# Mutating a nanobody against a Pseudoalteromonas FKBP-type isomerase

The target was an FKBP-type peptidyl-prolyl cis-trans isomerase from Pseudoalteromonas, or possibly one domain of it. The site combined a helical stretch bearing acidic and aliphatic side chains with neighboring strands and loops. The binder was a nanobody of 125 residues.

Target sequence: MVINQRIMLADGSVIADSYKAGMPEVFALAEAIEGLREGILLMTVGSRYEFVIPPELAWGRKGNGGKIGANAVLHFDVRLIRLA

Starting nanobody: QVQLVESGGGSVQAGGSLRLSCAASGSTSSIYAVGWFRQAPGKEREGVAALLRSKRILYYADSVKGRFTVSLDNAKNTVYLQMNSLKPEDTALYYCAAVLRRPRDLFSPENYNYWGQGTQVTVSA

Modelled complex:
């Protein structure tokens, strides 16, 4: 699939932003965190939604070992460009 | 069978806030998602926000992000739409709707099985 996305923590901190980079992201849907996969499956191509994803459907209690800490709620701004 | 009743509509000035409620009754454990839709005069019904009941994922249309918040009170089987920073273009009849299985598109009204009767929101300049 091909998307633009901006990923933020609940406090507004930006973790990643493909809109700003000008370079849509390409990845297999199976490799996405569960919350992002669920959200994208409910979109039509060309649409843009904000998802608020609980930690149980993201990186849970462990976080990702980087900028995403334990029990983080994530805000995704996603534009679905192509299903691949 | 699911019944939905909206409340909390009213008139406010631009910049104001309102909180809408969608009380669900009946077979509420069967609900996959609750969506908020609105219809302004002369326009098609459009999705503004939604919640997946079990997974608790919240969805917002671009036009309302940062201003509207959806929440669920599971004990009361009630979904809320908190509307802040209201604009005259938010004036519409607001509906809650429920779908019992995963739809192809969360904000397409034709995918929803159950509808409330609507509550009017009017935002004056």
């Amino acid at each position: 699939m091909v998307i633009n996305q901006r990923i933020m923590l609940a406090d507004g901190s930006v973790i990643a932003d493909s809109y700003k980079a000008g370079m849509p992201e390409v990845f297999a849907l199976a490799e996405a965190i569960e919350g992002l996969r669920e959200g994208i499956l409910l979109m039509t191509v060309g649409s843009r939604y904000e998802f608020v994803i609980p930690p149980e459907l993201a990186w849970g209690r462990k976080g990702n070992g980087g900028k995403i800490g334990a029990n983080a709620v994530l805000h995704f701004d996603v534009r679905l460009i192509r299903l691949a | 069978q699911v019944q939905l009743v909206e409340s909390g509509g009213g008139s406010v000035q631009a910049g104001g806030s309102l909180r809408l409620s969608c009380a669900a009754s009946g077979s509420t454990s069967s609900i996959y998602a609750v969506g908020w839709f609105r219809q302004a005069p002369g326009k098609e019904r459009e999705g503004v926000a939604a919640l997946l009941r079990s997974k608790r994922i919240l969805y917002y249309a671009d036009s309302v992000k940062g201003r509207f918040t959806v929440s669920l009170d599971n004990a009361k089987n009630t979904v809320y739409l908190q509307m802040n920073s209201l604009k005259p273009e938010d004036t519409a009849l607001y509906y809650c709707a429920a779908v019992l299985r995963r739809p192809r598109d969360l904000f397409s009204p034709e995918n929803y099985n159950y509808w409330g009767q609507g509550t009017q929101v009017t935002v004056s300049a």

Numbering is sequential along each chain and follows no antibody scheme. All the complexes were modeled, and every binding outcome was predicted from them rather than measured.

In the starting model, binder Leu58 and Tyr60 made backbone hydrogen bonds to target Val52 and Glu50, as paired strands do. Side chains from the binder's CDR2 and CDR3 loops gathered around target Leu42, and CDR3 also reached target Glu38, Thr44 and Tyr49.

## Trial 1: p.Arg102His/p.Asp105Leu

In CDR3, Arg102 formed a salt bridge with target Glu38 and lay against Leu42, while binder Asp105 touched target Thr44 and hydrogen-bonded to Tyr49. The p.Arg102His/p.Asp105Leu pair yielded a binder predicted to grip the target far less firmly than the starting design, which was kept.

The mutant could not be placed reliably, so its contacts were unknown. Lost polar interactions were a plausible cause, but the two mutations could not be judged separately.

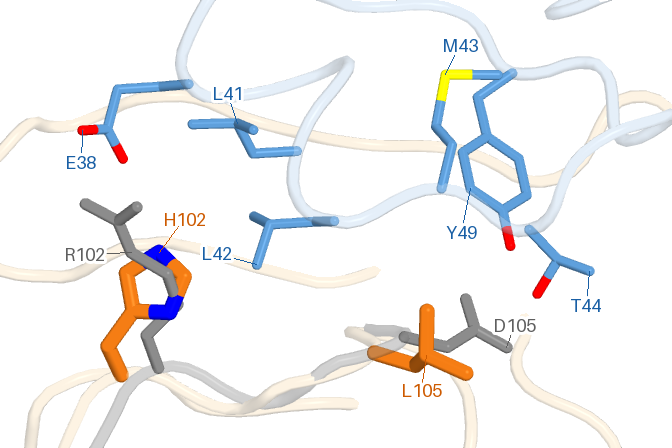
The p.Arg102His/p.Asp105Leu mutations near target Glu38, Leu42, Thr44 and Tyr49, with old side chains gray, new ones orange and target residues blue. Throughout, dashed lines are the polar contacts of just the one model drawn; a bond that most other predictions lack is treated as absent in the text.

## Trial 2: p.Arg53Ile

Arg53, in CDR2, had no persistent contact with the target. Modeling suggested that, upon p.Arg53Ile, the binder retained about the same affinity, and the mutation was not adopted.

Isoleucine found no stable partner either, which probably explains why trading a charge for a hydrophobic group mattered so little.

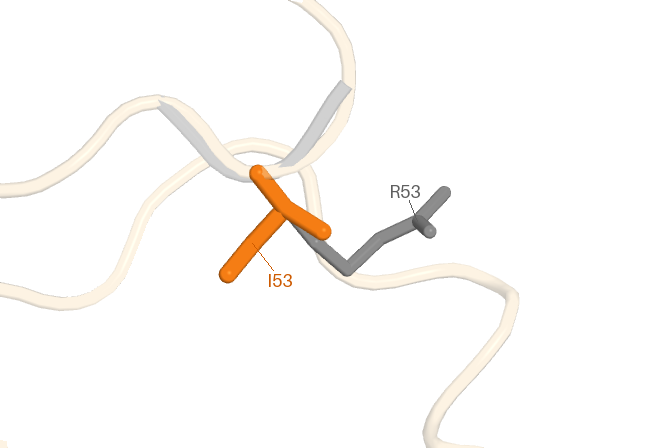
The p.Arg53Ile mutation, with no target residue near enough to draw.

## Trial 3: p.Leu106Ile/p.Phe107Leu

In CDR3, Leu106 held target Leu42 through packing and a backbone hydrogen bond, and binder Phe107 rested against target Tyr49. With the starting design as the baseline, p.Leu106Ile/p.Phe107Leu raised predicted affinity, and both mutations were carried forward.

The new residues kept those contacts, while binder Asp105 gained hydrogen bonds to the side chain and backbone of target Thr44 and packing against Tyr49. The loop may have seated better, although this trial alone could not say which mutation was responsible.

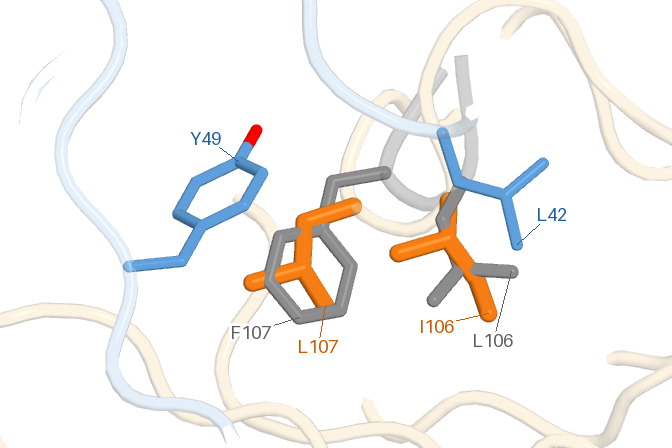
The p.Leu106Ile/p.Phe107Leu mutations beside target Leu42 and Tyr49.

## Trial 4: p.Leu52Pro

Binder Leu52, in CDR2, was among the side chains surrounding target Leu42. Introducing p.Leu52Pro gave a binder expected to hold on about as firmly as the best design so far, so leucine stayed.

Proline made no lasting contact, and binder Lys55 let go of target Glu34 and Leu57. Binder Arg56, however, picked up Leu57 and salt bridges to target Glu34 and Glu38, perhaps offsetting the losses.

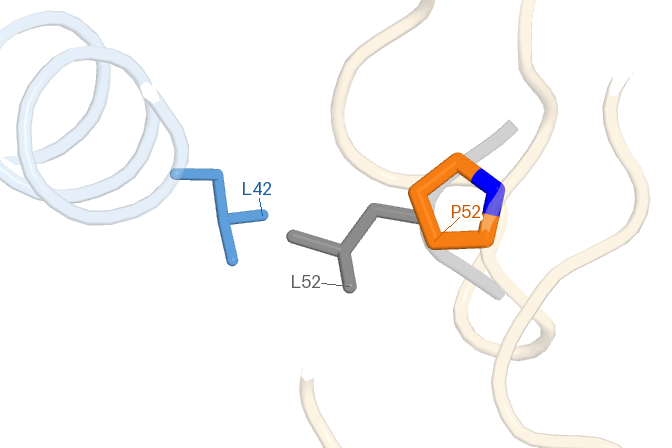
The p.Leu52Pro mutation beside target Leu42.

## Trial 5: p.Leu58Glu

Leu58, in CDR2, lay against target Val52, and their backbones were hydrogen-bonded. Modeling suggested that the binder roughly retained its affinity upon p.Leu58Glu, which was not kept.

Glutamate preserved both interactions. Elsewhere, binder Lys55 exchanged contact with target Leu57 for a salt bridge to Glu38, and binder Ile106 reached target Tyr49. The charge was probably tolerated because backbone pairing does not require a hydrophobic side chain.

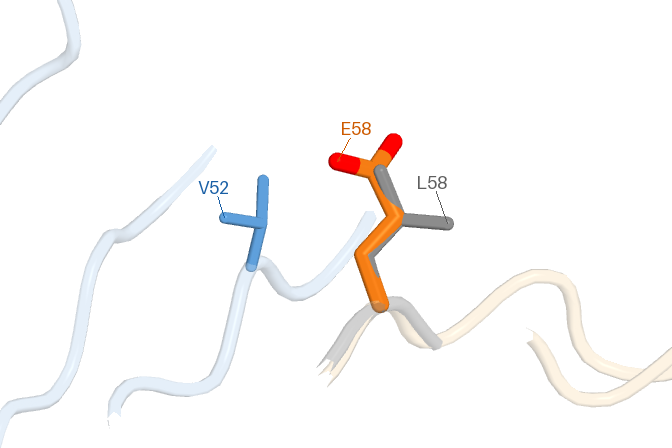
The p.Leu58Glu mutation beside target Val52.

## Trial 6: p.Leu58Tyr

The same binder leucine, paired with target Val52, was next changed to an aromatic residue. Relative to the best design so far, p.Leu58Tyr kept computed affinity near baseline, and leucine remained.

Tyrosine held the backbone hydrogen bond but gave up the packing against Val52, suggesting that this packing contributed little.

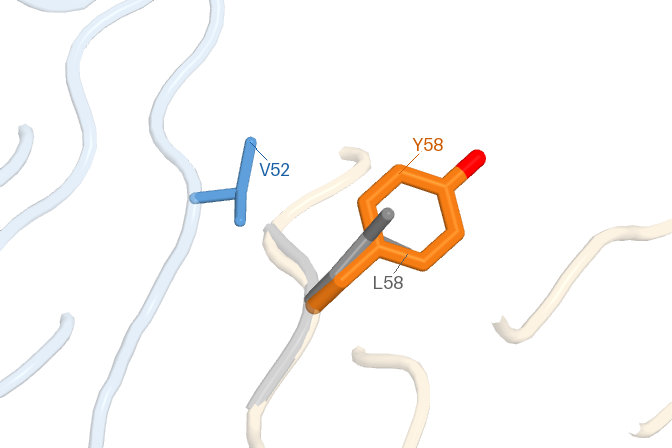
The p.Leu58Tyr mutation beside target Val52.

## Trial 7: p.Asp105Gly

By now binder Asp105 nestled against target Met43, Thr44 and Tyr49, hydrogen-bonding to Tyr49 and to the side chain and backbone of Thr44. The p.Asp105Gly mutation yielded a binder predicted to grip less firmly than the best design so far, and it was dropped.

Glycine only grazed target Leu42 and Thr44. Removing the carboxylate and its hydrogen bonds was the likely cost, possibly compounded by a more flexible loop.

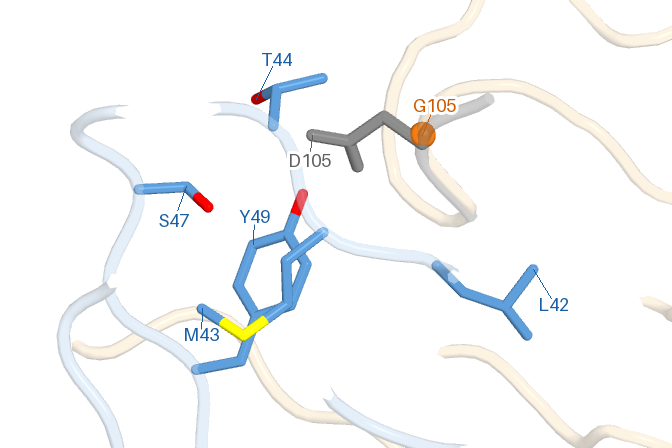
The p.Asp105Gly mutation among target Leu42, Met43, Thr44, Ser47 and Tyr49.

## Trial 8: p.Leu58Lys/p.Asp105Pro

This trial changed both binder Leu58, the partner of target Val52, and binder Asp105, with its hydrogen bonds to target Thr44 and Tyr49. Modeling suggested that, upon p.Leu58Lys/p.Asp105Pro, the binder lost affinity, and neither mutation was retained.

Lysine kept leucine's contacts, whereas proline touched Thr44 without hydrogen bonding. Contacts around it shifted too: binder Pro103 left target Leu42, while binder Arg104 met that residue and the backbone of target Met43. Binder Asp62 also lost a salt bridge to target Arg48. Proline seemed the likelier cause, but lysine was never tested alone.

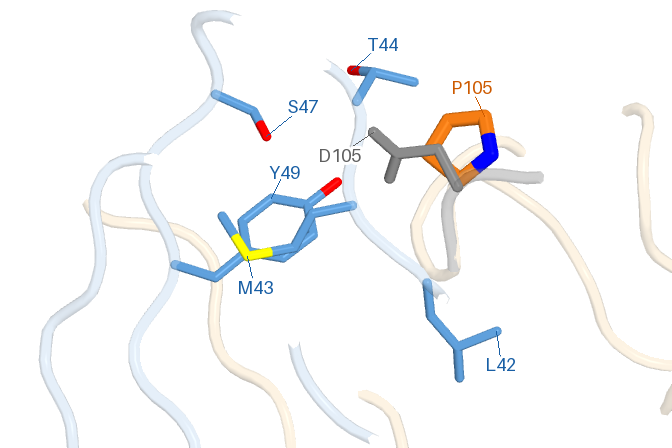
The p.Asp105Pro mutation among target Leu42, Met43, Thr44, Ser47 and Tyr49.

## Trial 9: p.Leu107Phe

Binder Leu107 leaned on target Tyr49, and p.Leu107Phe restored the original residue there. With the best design so far as the baseline, the mutation raised predicted affinity and was carried forward.

Phenylalanine also met Tyr49, now joined by binder Ile106, although binder Lys55 lost touch with target Leu57. An aromatic ring probably fitted the tyrosine better than leucine did. The design now differed from the start only by p.Leu106Ile, so the gain in trial 3 could be assigned to isoleucine, whose branching near the backbone may have steadied the loop.

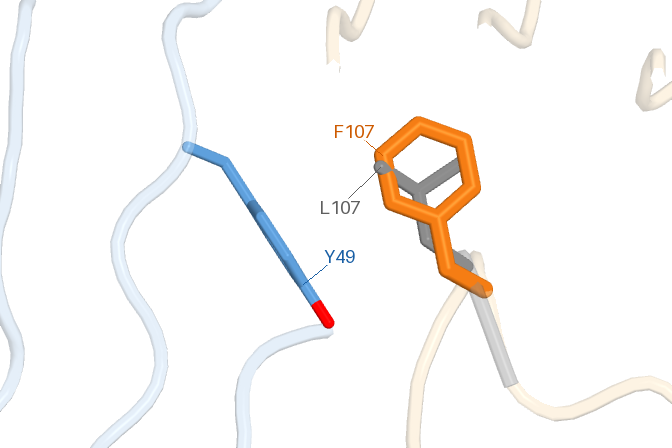
The p.Leu107Phe mutation beside target Tyr49.

## Trial 10: p.Tyr32Lys/p.Pro103Met

Tyr32, in CDR1, only brushed target Glu38 and Leu42, while Pro103, in CDR3, sat against that leucine. Together, p.Tyr32Lys/p.Pro103Met produced a binder expected to hold less firmly than the best design so far, and both were discarded.

Lysine had no consistent contact, and methionine scarcely reached Leu42. Among other shifts, binder Arg102 lost its packing against Leu42, and binder Asp105 its hydrogen bond to the target Thr44 backbone. Proline's rigidity may have been organizing CDR3, though an effect of the CDR1 mutation could not be excluded.

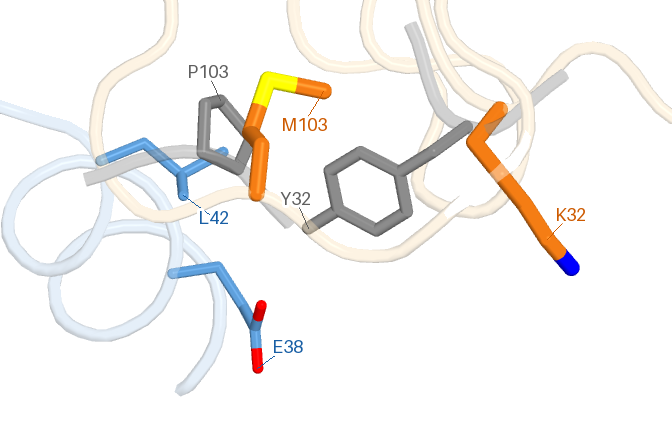
The p.Tyr32Lys/p.Pro103Met mutations near target Glu38 and Leu42.

## Trial 11: p.Arg102Trp

Binder Arg102, which paired its charge with target Glu38 and lay along Leu42, was now changed alone. Modeling suggested that, upon p.Arg102Trp, the binder lost a great deal of affinity, so arginine stayed.

Tryptophan contacted target Leu41 and Leu42 but could form no salt bridge. Hydrophobic contact apparently could not replace the charge pair, a reading consistent with trial 1, where this arginine was also removed.

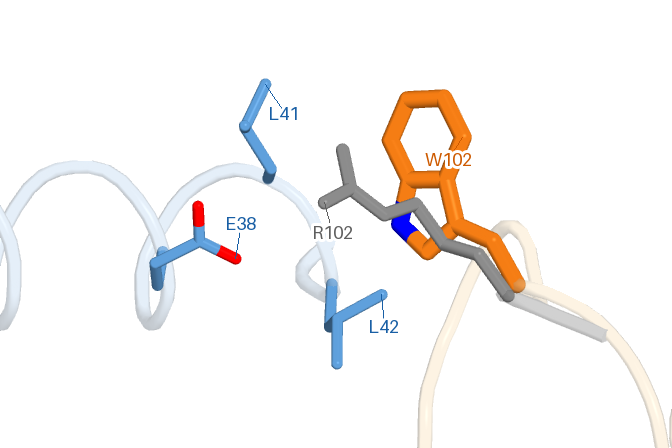
The p.Arg102Trp mutation beside target Glu38, Leu41 and Leu42.

## Trial 12: p.Arg104Glu

Arg104, in CDR3, skimmed the target from Leu41 to Thr44. Against the best design so far, p.Arg104Glu left predicted affinity about at baseline and was not adopted.

Glutamate made the same glancing contacts. Tolerance of a charge reversal suggested a side chain facing mostly solvent, even in the middle of a binding loop.

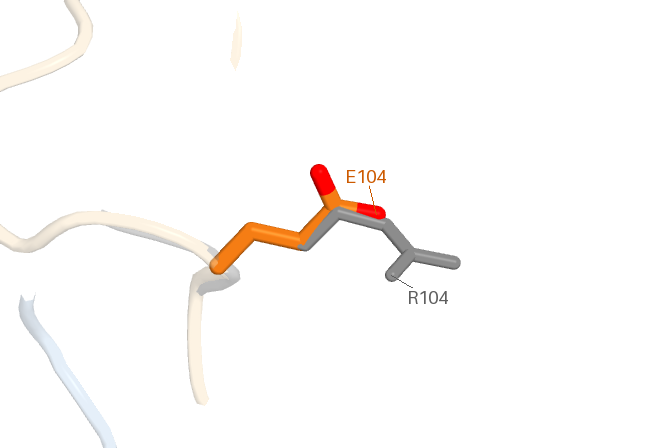
The p.Arg104Glu mutation, with no target residue near enough to draw.

## Trial 13: p.Leu58Trp

Binder Leu58 still had its packing and backbone hydrogen bond with target Val52. The p.Leu58Trp mutation yielded a binder whose computed grip was weaker than that of the best design so far, and it was set aside.

Tryptophan kept both interactions, so the contacts did not explain the loss. Since glutamate and tyrosine had been tolerated, the larger indole ring may have exceeded a size limit.

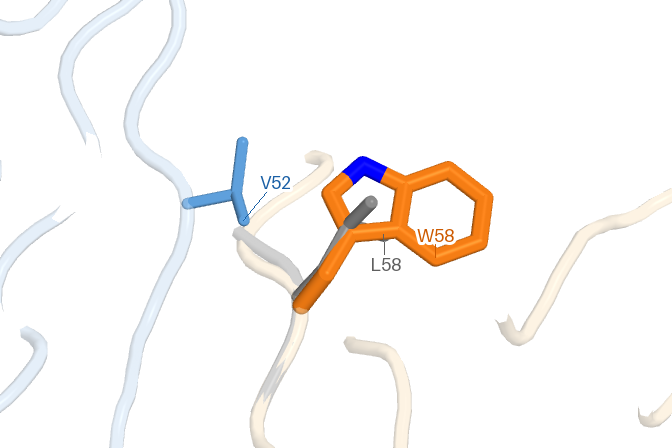
The p.Leu58Trp mutation beside target Val52.

## Trial 14: p.Phe107Tyr

Binder Phe107 rested against target Tyr49, and p.Phe107Tyr added just a hydroxyl to its ring. Modeling suggested that the binder suffered a large loss of affinity, and phenylalanine was kept.

Tyrosine still contacted Tyr49, and binder Lys65 was no longer near the like charge of target Arg48, neither of which accounted for the result. The hydroxyl may have been crowded, or buried without a hydrogen-bonding partner.

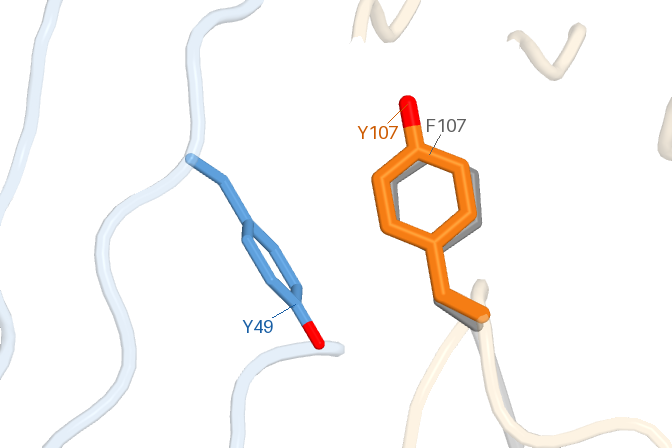
The p.Phe107Tyr mutation beside target Tyr49.

## Trial 15: p.Tyr59Phe

Tyr59, in CDR2, lay against target Gly39, Leu42 and Phe51 and hydrogen-bonded to the backbone of Glu38. With the best design so far as the baseline, p.Tyr59Phe raised predicted affinity and was carried forward.

Phenylalanine kept the packing without the hydrogen bond, and binder Asp105 regained contact with target Met43. In such a nonpolar patch, stripping water from the hydroxyl may have cost more than its hydrogen bond returned.

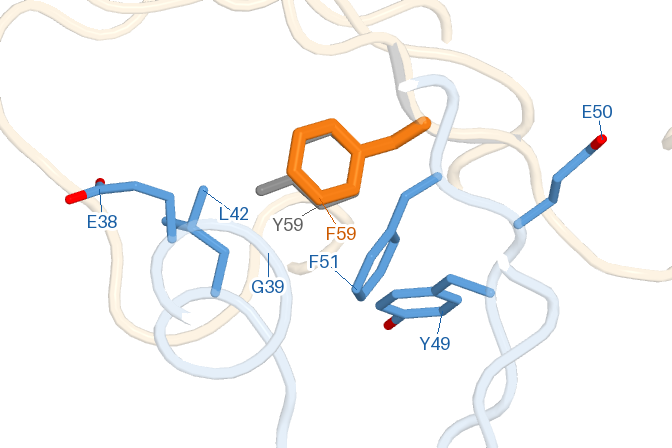
The p.Tyr59Phe mutation among target Glu38, Gly39, Leu42 and Phe51.

## Trial 16: p.Asp105Trp

Binder Asp105 touched target Met43, Thr44 and Tyr49 and hydrogen-bonded to the threonine and tyrosine. Introducing p.Asp105Trp gave a binder predicted to grip less firmly than the best design so far, so aspartate remained.

Tryptophan lay against Met43 and Thr44 but lost Tyr49 and the hydrogen bonds. As glycine had also lowered predicted affinity, the position appeared to depend on polar interactions that bulk could not supply.

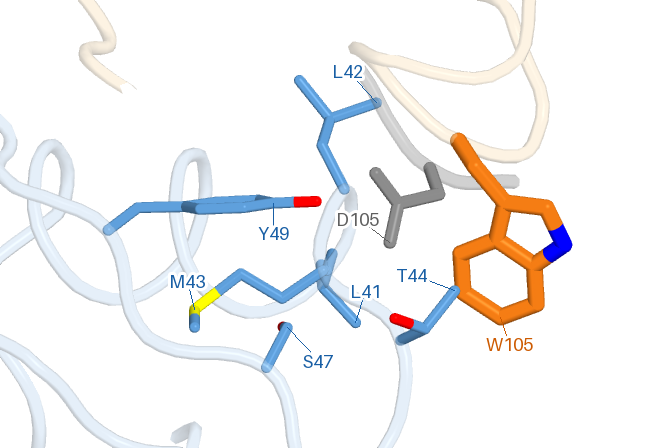
The p.Asp105Trp mutation among target Leu42, Met43, Thr44, Ser47 and Tyr49.

## Trial 17: p.Phe107Lys

Here the ring of binder Phe107, set against target Tyr49, gave way to a flexible, charged chain. Modeling suggested that, upon p.Phe107Lys, affinity fell steeply, and the mutation was dropped.

Lysine still reached Tyr49, while binder Asp105 lost contact with target Met43. Partly burying a positive charge near target Arg48 was probably costly. Together with the tyrosine and leucine results, this suggested that the position tolerated a polar group less well than the loss of its ring.

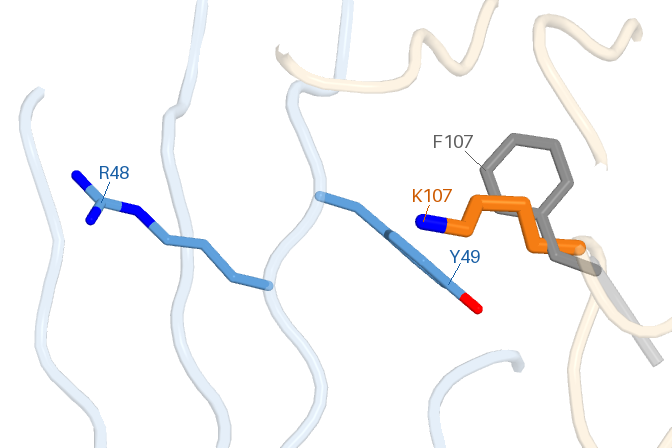
The p.Phe107Lys mutation beside target Arg48 and Tyr49.

## Trial 18: p.Lys55His

Lys55, in CDR2, formed a salt bridge with target Glu34 and lay against Glu38. Relative to the best design so far, p.Lys55His lowered predicted affinity and was not kept.

Histidine touched target Glu38 and Leu57 but made no salt bridge. Binder Asp62 also lost its bridge to target Arg48, and binder Asp105 its contact with target Met43. Shorter and mostly uncharged, histidine was probably a poorer match for this acidic patch.

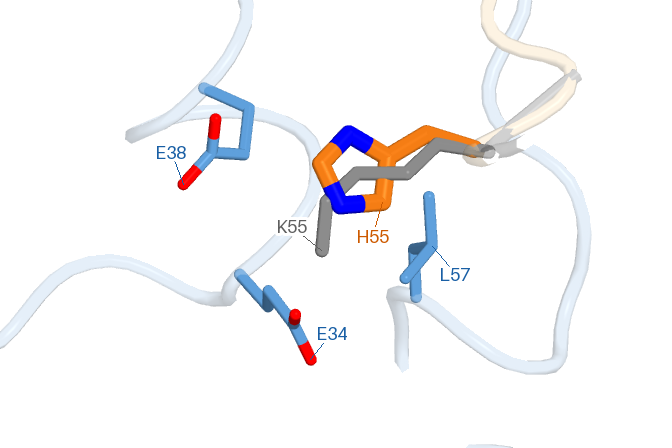
The p.Lys55His mutation beside target Glu34, Glu38 and Leu57.

## The final design

The best design overall came from trial 15 and differed from the start by p.Tyr59Phe/p.Leu106Ile. It was predicted to bind far more strongly than the starting nanobody, and its interface was modeled with confidence.

Final nanobody: QVQLVESGGGSVQAGGSLRLSCAASGSTSSIYAVGWFRQAPGKEREGVAALLRSKRILFYADSVKGRFTVSLDNAKNTVYLQMNSLKPEDTALYYCAAVLRRPRDIFSPENYNYWGQGTQVTVSA

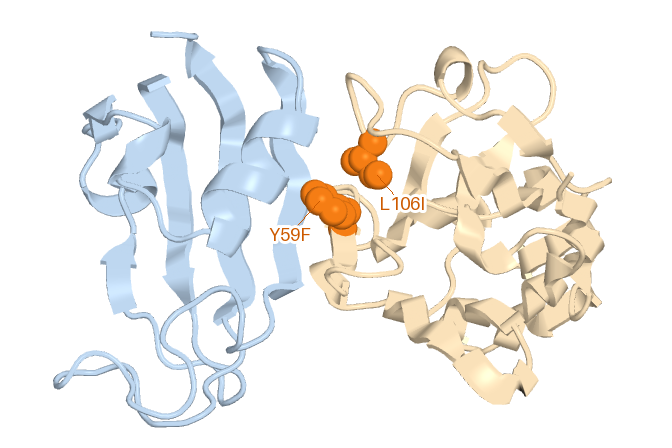
The whole final complex, with the target pale blue, the binder pale orange and the side chains changed by p.Tyr59Phe/p.Leu106Ile as orange spheres.

## What this target wants from a binder

The predictions favored a nonpolar center, with binder Phe59 against target Gly39, Leu42 and Phe51, binder Ile106 against Leu42 and Tyr49, and binder Phe107 against Tyr49. Phenylalanine was preferred to tyrosine at both 59 and 107, and polar replacements at 107 were especially costly.

Around that center, they favored specific polar partners: long, positive side chains at binder positions 102 and 55 for target Glu38 and Glu34, and aspartate at binder position 105 for target Thr44 and Tyr49. Every design that replaced one of these lost predicted affinity, most severely when Arg102 went. Binder Pro103 also looked worth keeping, though it was never changed alone.

Backbone pairing of binder positions 58 and 60 with target Val52 and Glu50 was present in both the starting and final designs. Position 58 accepted glutamate or tyrosine, and binder positions 52, 53 and 104 each tolerated the one substitution tried. Above all, the predictions argued against putting polar groups in the nonpolar center, giving up the salt bridges to the acidic helix, and placing tryptophan at binder positions 58, 102 or 105.